# Designing a nanobody against a Chromatiaceae transcriptional regulator

The target is a transcriptional regulator from Chromatiaceae, or possibly one domain of it: MNRTAVIRVERGRDAALSDLRARFLMAWKTGNYQGEVFVFESPKALFQVLTPERWELIECLHGVGALDAAALAAALRREGQYVDADCQALLEAGLIERDGVGRWCVPFAEIRADFALRGAA

The starting nanobody, numbered sequentially like the target, is: QVQLQESGGGLVQAGGSLTLSCAVSGLILLNYIIGWFRQAPGKEREFVAAILWFVGSTYYTDSVKGRFTISRDNAKNTVFLQMNSLKPEDTAVYYCAAGRFRGFGPGTNPEEYNYWGQGTQVTVSS

Modelled complex:
Amino acid sequence: MNRTAVIRVERGRDAALSDLRARFLMAWKTGNYQGEVFVFESPKALFQVLTPERWELIECLHGVGALDAAALAAALRREGQYVDADCQALLEAGLIERDGVGRWCVPFAEIRADFALRGAA
Amino acid sequence: QVQLQESGGGLVQAGGSLTLSCAVSGLILLNYIIGWFRQAPGKEREFVAAILWFVGSTYYTDSVKGRFTISRDNAKNTVFLQMNSLKPEDTAVYYCAAGRFRGFGPGTNPEEYNYWGQGTQVTVSS
């Protein structure tokens, strides 16, 4: 099954909340996969989790496939302690996972970021 | 760092009530299902109830329907399990668990949950 992720920034607007609630409720009631949604409270909160280095880490795993910690650090040409910290942060956000043998992997075939600045109508 | 902290367990007579609490820190709960599981001595950990945090939808195992209620307090990032009409067979260690909502209905399998509390003992005397 191809998993997909959509990253959203929620700013407390009722219309955006209604759409997101309907989507979650549909998935819950029907059991039909609707993709996974990752909600951040602001662009600042999003970028604190998804730094440029962490996005590069995701791109590496997505492109190469699952890697253990040492192989990932080598592929990124980064110090292991910093790569380990980034992996933990991304694991906590849910954007990477461990596979059945403990390697890091990106479980999503597609990750889409979907947020906007809106002017007055 | 993610932490789940259960509280509210104890000893109660059959027919009595308890409220369990689970305080969650380190997670943005909008994307999570919070579940309660229990484990009696010599038995496997079994599903009790779950709540999809964002919309508040709930699901219960058949043996607790009508007796147990799961709820949440958004402001405190806390989930509650109100247990009424308790029976001796409800005696167990109760665990709070958090699993990311993966676009399906409730996860009754413990393997679908990423984070677990340490558990709180509930003992129901006859």

All structures and changes in binding described here are predicted, not measured.

1. Problem: True or false: Leu52His with Val55Ser changes the starting design's predicted binding very little. Solution: False; predicted binding deteriorates, and the start remains the running best. In the binder's CDR2 loop, Leu52 rests against target Phe24 and Val55 against target Arg21. The variant has no reliable pose, but making both nonpolar side chains polar plausibly weakens their fit against this target helix.

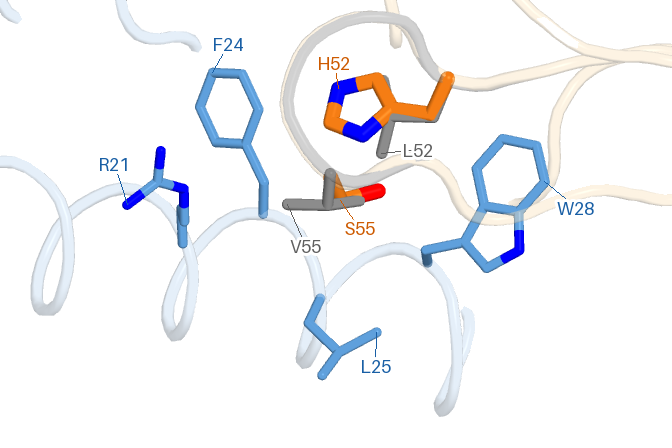
Leu52His and Val55Ser laid onto the earlier pose near target Arg21 and Phe24, with old side chains gray, new ones orange and target residues blue. The close-ups each come from a single predicted structure, whose polar contacts are dashed; only those that persist from model to model count as bonds in the text.

2. Problem: Is the interaction likely to be reinforced by Leu52Met and Pro106Phe? Solution: No, it is predicted to stay about the same, so neither is kept. Binder Met52 meets target Phe24 as leucine does, and Phe106 in CDR3 takes over proline's contact with target Trp28. Both positions stay hydrophobic and keep their aromatic partners, which may explain the tolerance.

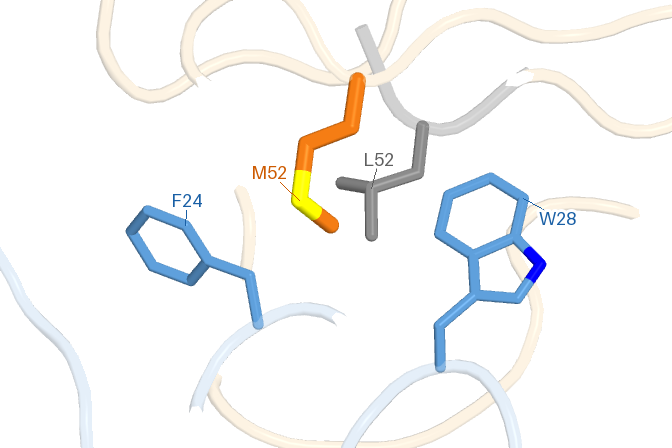
Leu52Met beside target Phe24 and Trp28.

3. Problem: Does the variant with Phe54Tyr and Gly103Lys retain less affinity than the running best? Solution: Yes, it is predicted to retain less, and is dropped. Binder Phe54 lies against target Leu17 and Leu20, while Gly103 skims target Ala27 and the stretch from Asn32 to Glu36. With no dependable pose, we can only infer that a hydroxyl suits the leucines poorly or that lysine lacks room.

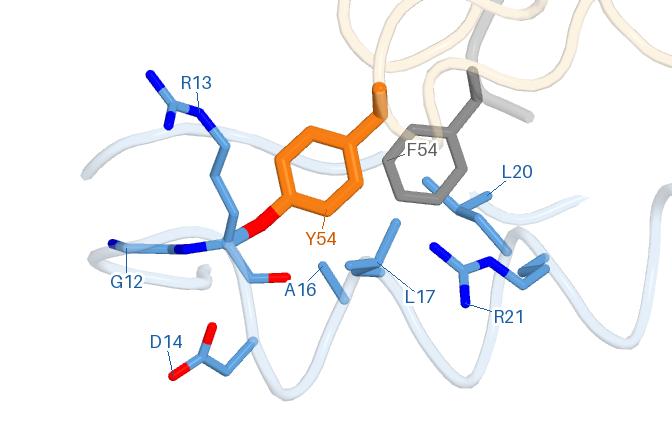
Phe54Tyr near target Leu17, Leu20 and Arg21.

4. Problem: Could you say whether Ser57Gly with Arg100Glu is likely to hurt the interaction? Solution: Yes, it is predicted to hurt a great deal, and the running best stands. Binder Ser57 only grazes target Leu25, but Arg100 forms a salt bridge with target Glu36 and leans on Phe38. The variant cannot be placed confidently. Reversing the charge beside Glu36 could create repulsion, and glycine may also loosen CDR2.

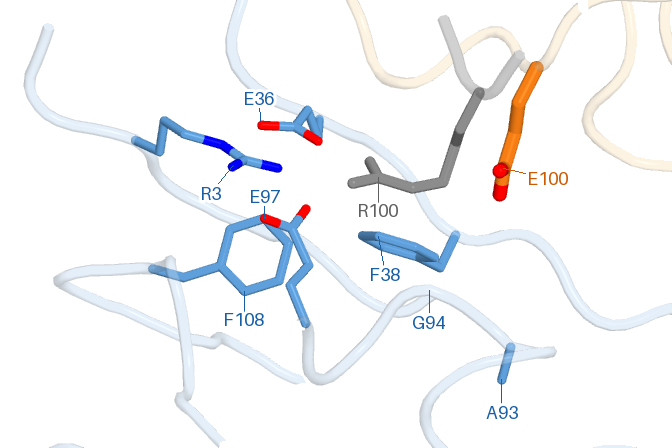
Arg100Glu near target Arg3, Glu36 and Phe38.

5. Problem: Following Phe54Trp and Gly103Ala, how does the binder compare with the running best? Solution: It is predicted to bind worse, so both are discarded. Tryptophan is hydrophobic but may be too bulky for binder Phe54's place against target Leu17 and Leu20. At binder position 103, even a methyl group could crowd the target or restrict the loop. No trustworthy pose emerges to settle the matter.

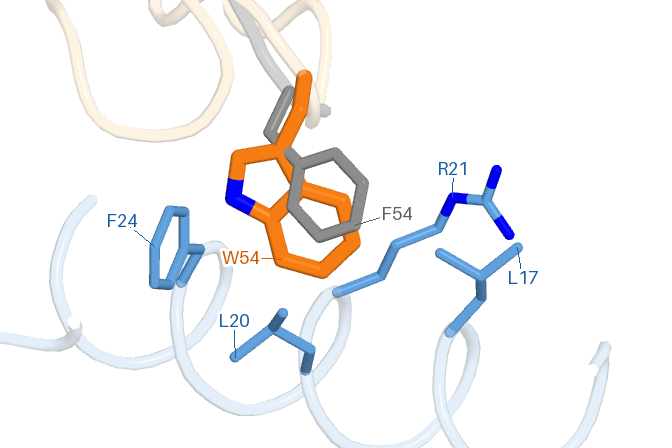
Phe54Trp laid onto the earlier pose, with target Leu17, Leu20, Arg21 and Phe24.

6. Problem: Does binding get worse or better with Arg102Ser and Phe104Glu? Solution: Far worse, the prediction says, and neither is kept. Binder Arg102 touches target Glu36 but sits near the like charge of Arg3, while binder Phe104 lies against target Tyr33. Serine should relieve the repulsion, yet losing the arginine's contact or trading an aromatic ring for a carboxylate may cost more. The new contacts are uncertain.

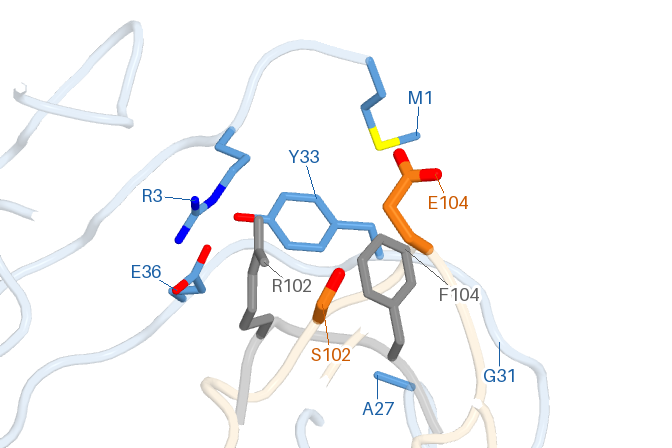
Arg102Ser and Phe104Glu near target Arg3, Tyr33 and Glu36.

7. Problem: True or false: Ser57Asp, Arg102Tyr and Phe104Lys together change binding very little. Solution: False; modelled binding deteriorates, and the variant is set aside. Binder position 104 again puts a charge in place of the ring facing target Tyr33, this time a positive one, so the ring itself may matter. Without a reliable pose, that effect cannot be separated from those of the other mutations.

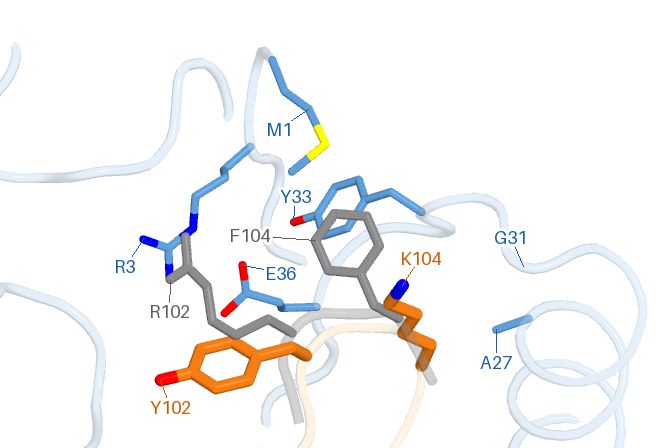
Arg102Tyr and Phe104Lys near target Arg3, Tyr33 and Glu36.

8. Problem: Is the interaction likely to be reinforced by Ser57Asp, Phe104Tyr and Pro106Phe? Solution: Yes, the predicted gain is large, and this becomes the running best. Where serine hardly reaches the target, binder Asp57 forms a salt bridge with target Arg21. Tyr104 keeps a ring against target Tyr33, and Phe106 spans target Phe24 and Trp28. In CDR1, Ile28 gains target Glu92 and Ala93, and Leu29 gains target Phe40, although binder Phe54 and Arg100 lose target Leu20 and Phe38, respectively. Asp57 and Phe106 each appear earlier without a gain, so the benefit may depend on the combination.

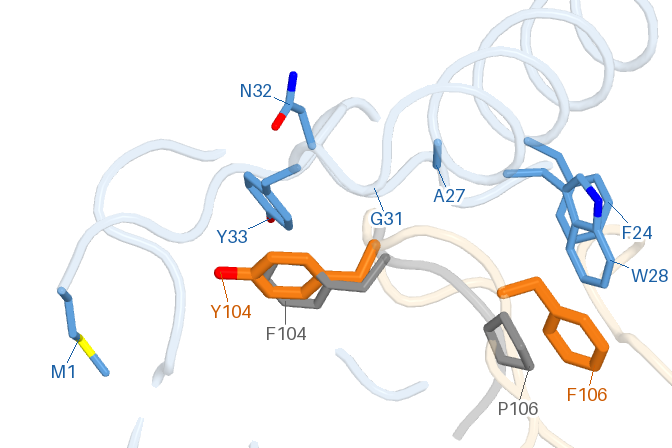
Phe104Tyr and Pro106Phe beside target Phe24, Trp28 and Tyr33.

9. Problem: Does the variant with Ile28Asn and Arg100Tyr retain less affinity than the running best? Solution: Yes, its predicted affinity is far lower, and it is dropped. In the running best, Ile28 sits against target Glu92 and Ala93, while Arg100 now hydrogen-bonds to the backbone of target Glu92 and touches Ala93. The variant's pose is unresolved, but a polar amide and a stiff ring may both fit this helix end poorly.

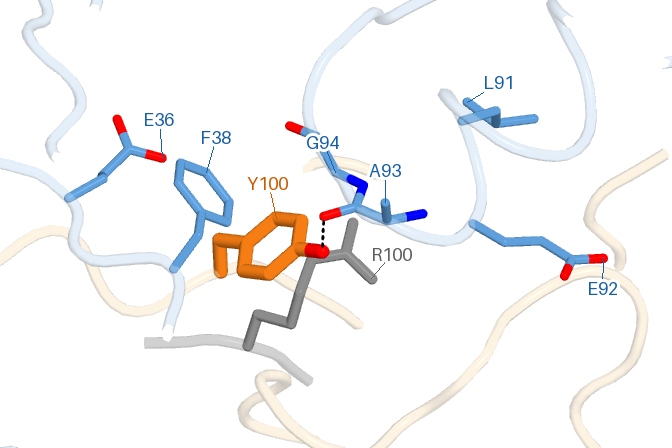
Arg100Tyr near target Phe38, Glu92 and Ala93.

10. Problem: Would you expect Tyr59Glu, Tyr104His and Gly105Leu to hurt the interaction? Solution: Yes, the predicted loss is large, so none is kept. Binder Tyr59 covers target Phe24 and Trp28, Tyr104 meets target Tyr33, and Gly105 brushes target Ala27 and Trp28. No firm pose is available. Possible causes include a charge against aromatic surface, a smaller and more polar ring, and crowding by leucine.

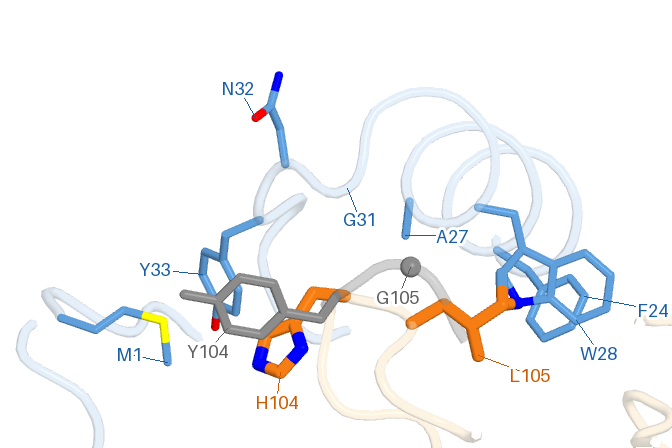
Tyr104His and Gly105Leu near target Ala27, Trp28 and Tyr33.

11. Problem: Following Asn31Phe, Tyr59Phe and Gly103Met, how does the binder compare with the running best? Solution: It is predicted to bind far worse, and is discarded. Binder Asn31 hydrogen-bonds to the backbone of target Val37 and Val39, which a phenylalanine side chain cannot do. Gly103 makes a backbone hydrogen bond with target Gln34 that methionine might distort. Tyr59Phe keeps its ring and looks milder, though the uncertain pose leaves all three suspect.

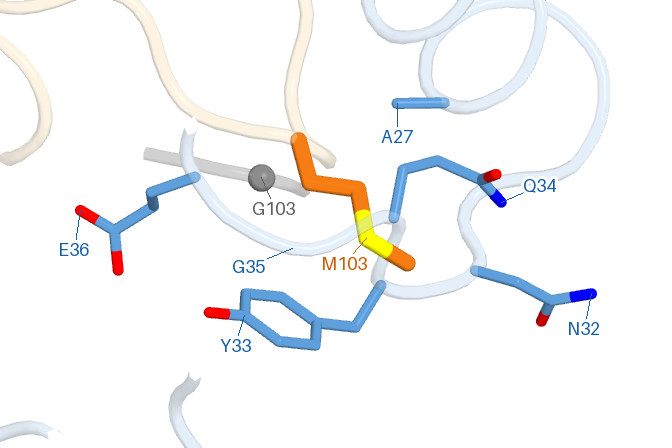
Gly103Met laid onto the earlier pose near target Tyr33, Gln34 and Gly35.

12. Problem: Can you tell whether binding gets worse or better with Leu30Asn, Asp57Ser and Phe106Pro? Solution: Much worse, by prediction, so the running best stands. Binder Leu30 nestles among target Glu10, Leu17, Val39, Phe40 and Glu41. Asn30 hydrogen-bonds to target Glu41 and the Val39 backbone but gives up that packing. The two reversions remove the salt bridge to target Arg21 and the ring contacts with Phe24 and Trp28, so the damage may be spread across all three binder loops.

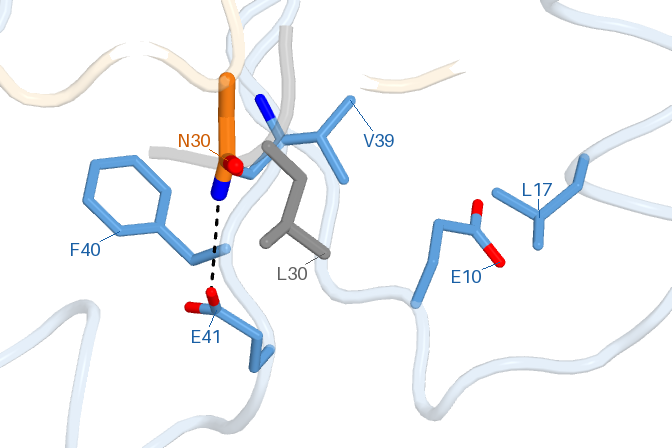
Leu30Asn among target Glu10, Leu17, Val39, Phe40 and Glu41.

13. Problem: True or false: compared with the running best, Asn31Asp with Asp57Tyr changes binding very little. Solution: False; computed binding deteriorates, and neither is kept. Binder Asp31 still touches target Leu20 but loses the hydrogen bonds to the Val37 and Val39 backbone, probably because it lacks asparagine's donor group. Tyr57 lies along target Arg21, Phe24 and Leu25 without the salt bridge. The pose shifts, and the added contacts apparently fail to repay the losses.

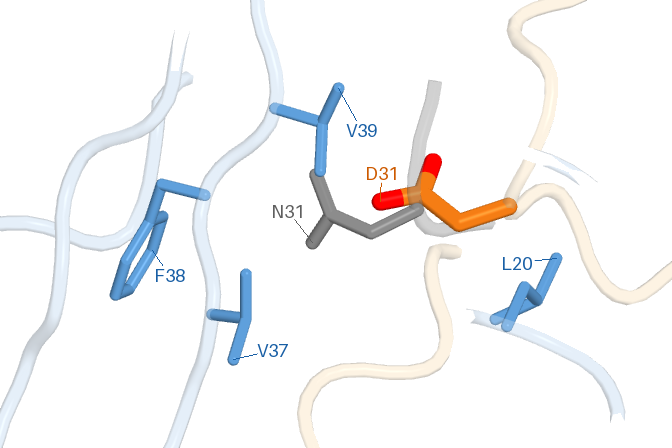
Asn31Asp beside target Leu20, Val37, Phe38 and Val39.

14. Problem: Is the interaction likely to be reinforced by Leu30Ile and Arg102Lys? Solution: No, it is predicted to be undermined, and both are dropped. Binder Ile30 keeps the backbone hydrogen bond with target Val39 but no longer reaches Leu17, Phe40 or Glu41. Arg102 forms salt bridges with target Glu36 and Glu97 in the running best, whereas Lys102 makes only glancing contact, and binder Arg100 pairs with Glu36 instead. Shape seems to matter even when hydrophobicity and charge are preserved.

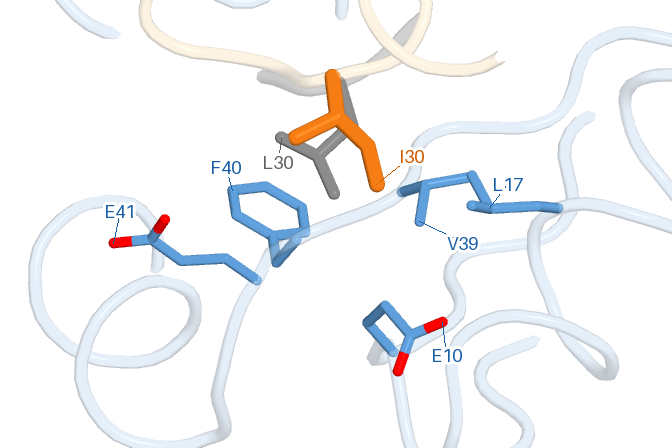
Leu30Ile among target Glu10, Leu17, Val39, Phe40 and Glu41.

15. Problem: Does the variant with Leu30Asn and Tyr115Arg retain less affinity than the running best? Solution: Yes, it is expected to retain less, and is set aside. Binder Asn30 holds on to target Val39 but loses leucine's other neighbors, and Arg115 lacks even tyrosine's light touch on target Glu92. Reduced packing at binder position 30 is the likelier cause, though no variant isolates it.

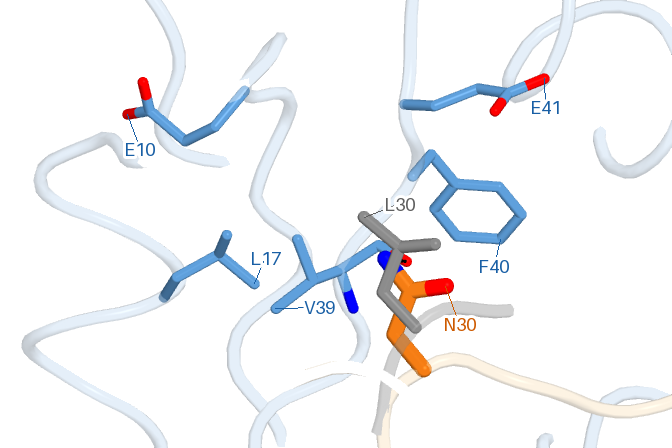
Leu30Asn near target Leu17, Val39 and Phe40.

16. Problem: Could you say whether Leu29Tyr with Thr108Ile is likely to hurt the interaction? Solution: No, it is predicted to help, and both enter the running best. Binder Tyr29 keeps leucine's contacts with target Phe40 and Ala93, adds Phe38 and hydrogen-bonds to the Ala93 backbone. Meanwhile, binder Arg100 lets go of target Glu92 and Ala93. Position 108 makes no lasting target contact before or after, so tyrosine's ring and polar tip are the more plausible source of the gain.

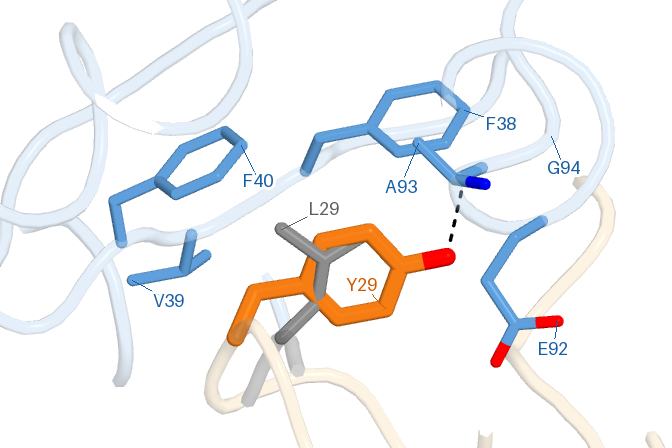
Leu29Tyr beside target Phe38, Phe40 and Ala93.

17. Problem: Following Ile28Ala, Tyr29His and Leu52Phe, how does the binder compare with the running best? Solution: Its predicted binding is far worse, and none is kept. Binder His29 retains tyrosine's partners and Phe52 still meets target Phe24, but Ala28 loses target Glu92. The unmutated Leu30 also slips off target Glu10, Leu17 and Phe40. Smaller side chains may leave CDR1 less firmly seated, since the mutated residues' own contacts hardly explain so large a loss.

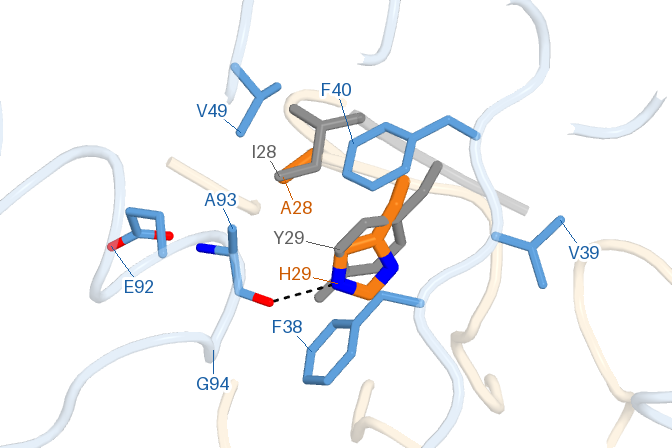
Ile28Ala and Tyr29His near target Phe38, Phe40, Glu92 and Ala93.

18. Problem: Does binding get worse or better with Ile34Phe and Phe101Asp? Solution: Better, the prediction says, and both are carried forward. Binder Phe101 rests on target Leu20, Arg23, Phe24 and Ala27, whereas Asp101 hydrogen-bonds to the backbone of target Val37. Position 34 has no stable target contact in either form but might influence loop shape. Binder Ile28 gains target Phe40, and Tyr29 and Asn31 settle against target Val39, while Leu30 and Asn31 shed some other contacts. A closer fit to the target strand is plausible, but the contacts do not show which mutation is responsible.

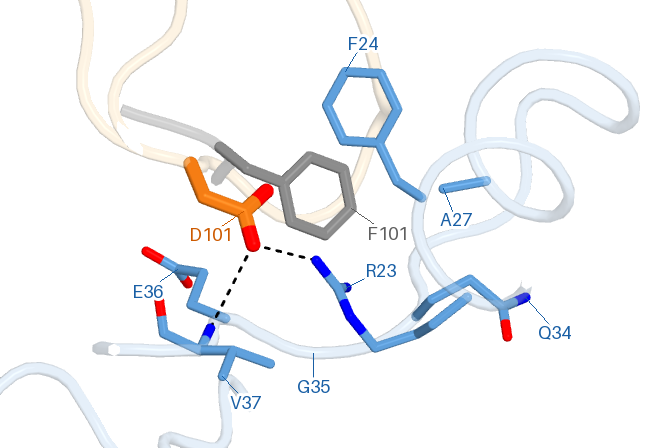
Phe101Asp near target Arg23, Phe24, Ala27 and Val37.

The best design overall comes from variant 18 and is predicted to bind far better than the start. It carries Leu29Tyr, Ile34Phe, Ser57Asp, Phe101Asp, Phe104Tyr, Pro106Phe and Thr108Ile.

Its sequence is: QVQLQESGGGLVQAGGSLTLSCAVSGLIYLNYIFGWFRQAPGKEREFVAAILWFVGDTYYTDSVKGRFTISRDNAKNTVFLQMNSLKPEDTAVYYCAAGRDRGYGFGINPEEYNYWGQGTQVTVSS

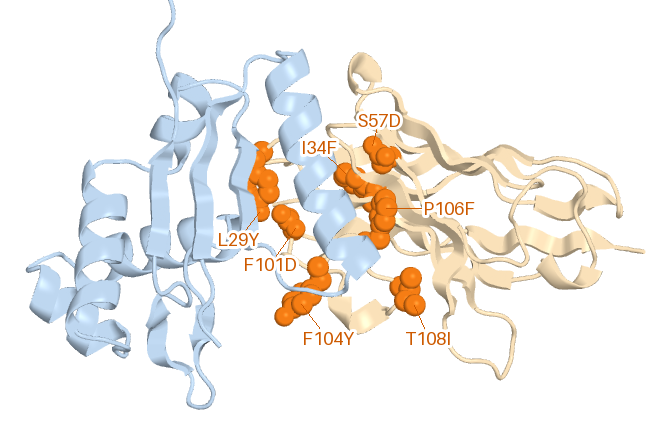
The final complex, with the target pale blue, the binder pale orange and side chains that differ from the start as orange spheres.

What does this target want from a binder? Every variant combines mutations, so preferences at single positions are inferences. Along the target strand from Val37 to Phe40 and the nearby Ala93, the predictions favor close packing together with hydrogen bonds to the backbone. The binder supplies these through hydrophobic Ile28 and Leu30, aromatic Tyr29, the amide of Asn31 and a small, polar Asp101.

Along the target helix from Leu17 to Trp28, the predictions favor nonpolar binder residues at 52, 54 and 55, rings at 59 and 106, and an acidic Asp57 opposite target Arg21. At the target loop around Tyr33, they favor an uncharged aromatic such as Tyr104, with glycine at binder position 103 pairing its backbone with target Gln34.

The predictions argue against charges at binder positions 59 and 104, side chains in place of Gly103 or Gly105, larger rings at 54, and smaller or reshaped residues at 28 to 30. They also favor leaving Asn31, Arg100 and Arg102 alone, since every variant that replaces one of them loses predicted binding.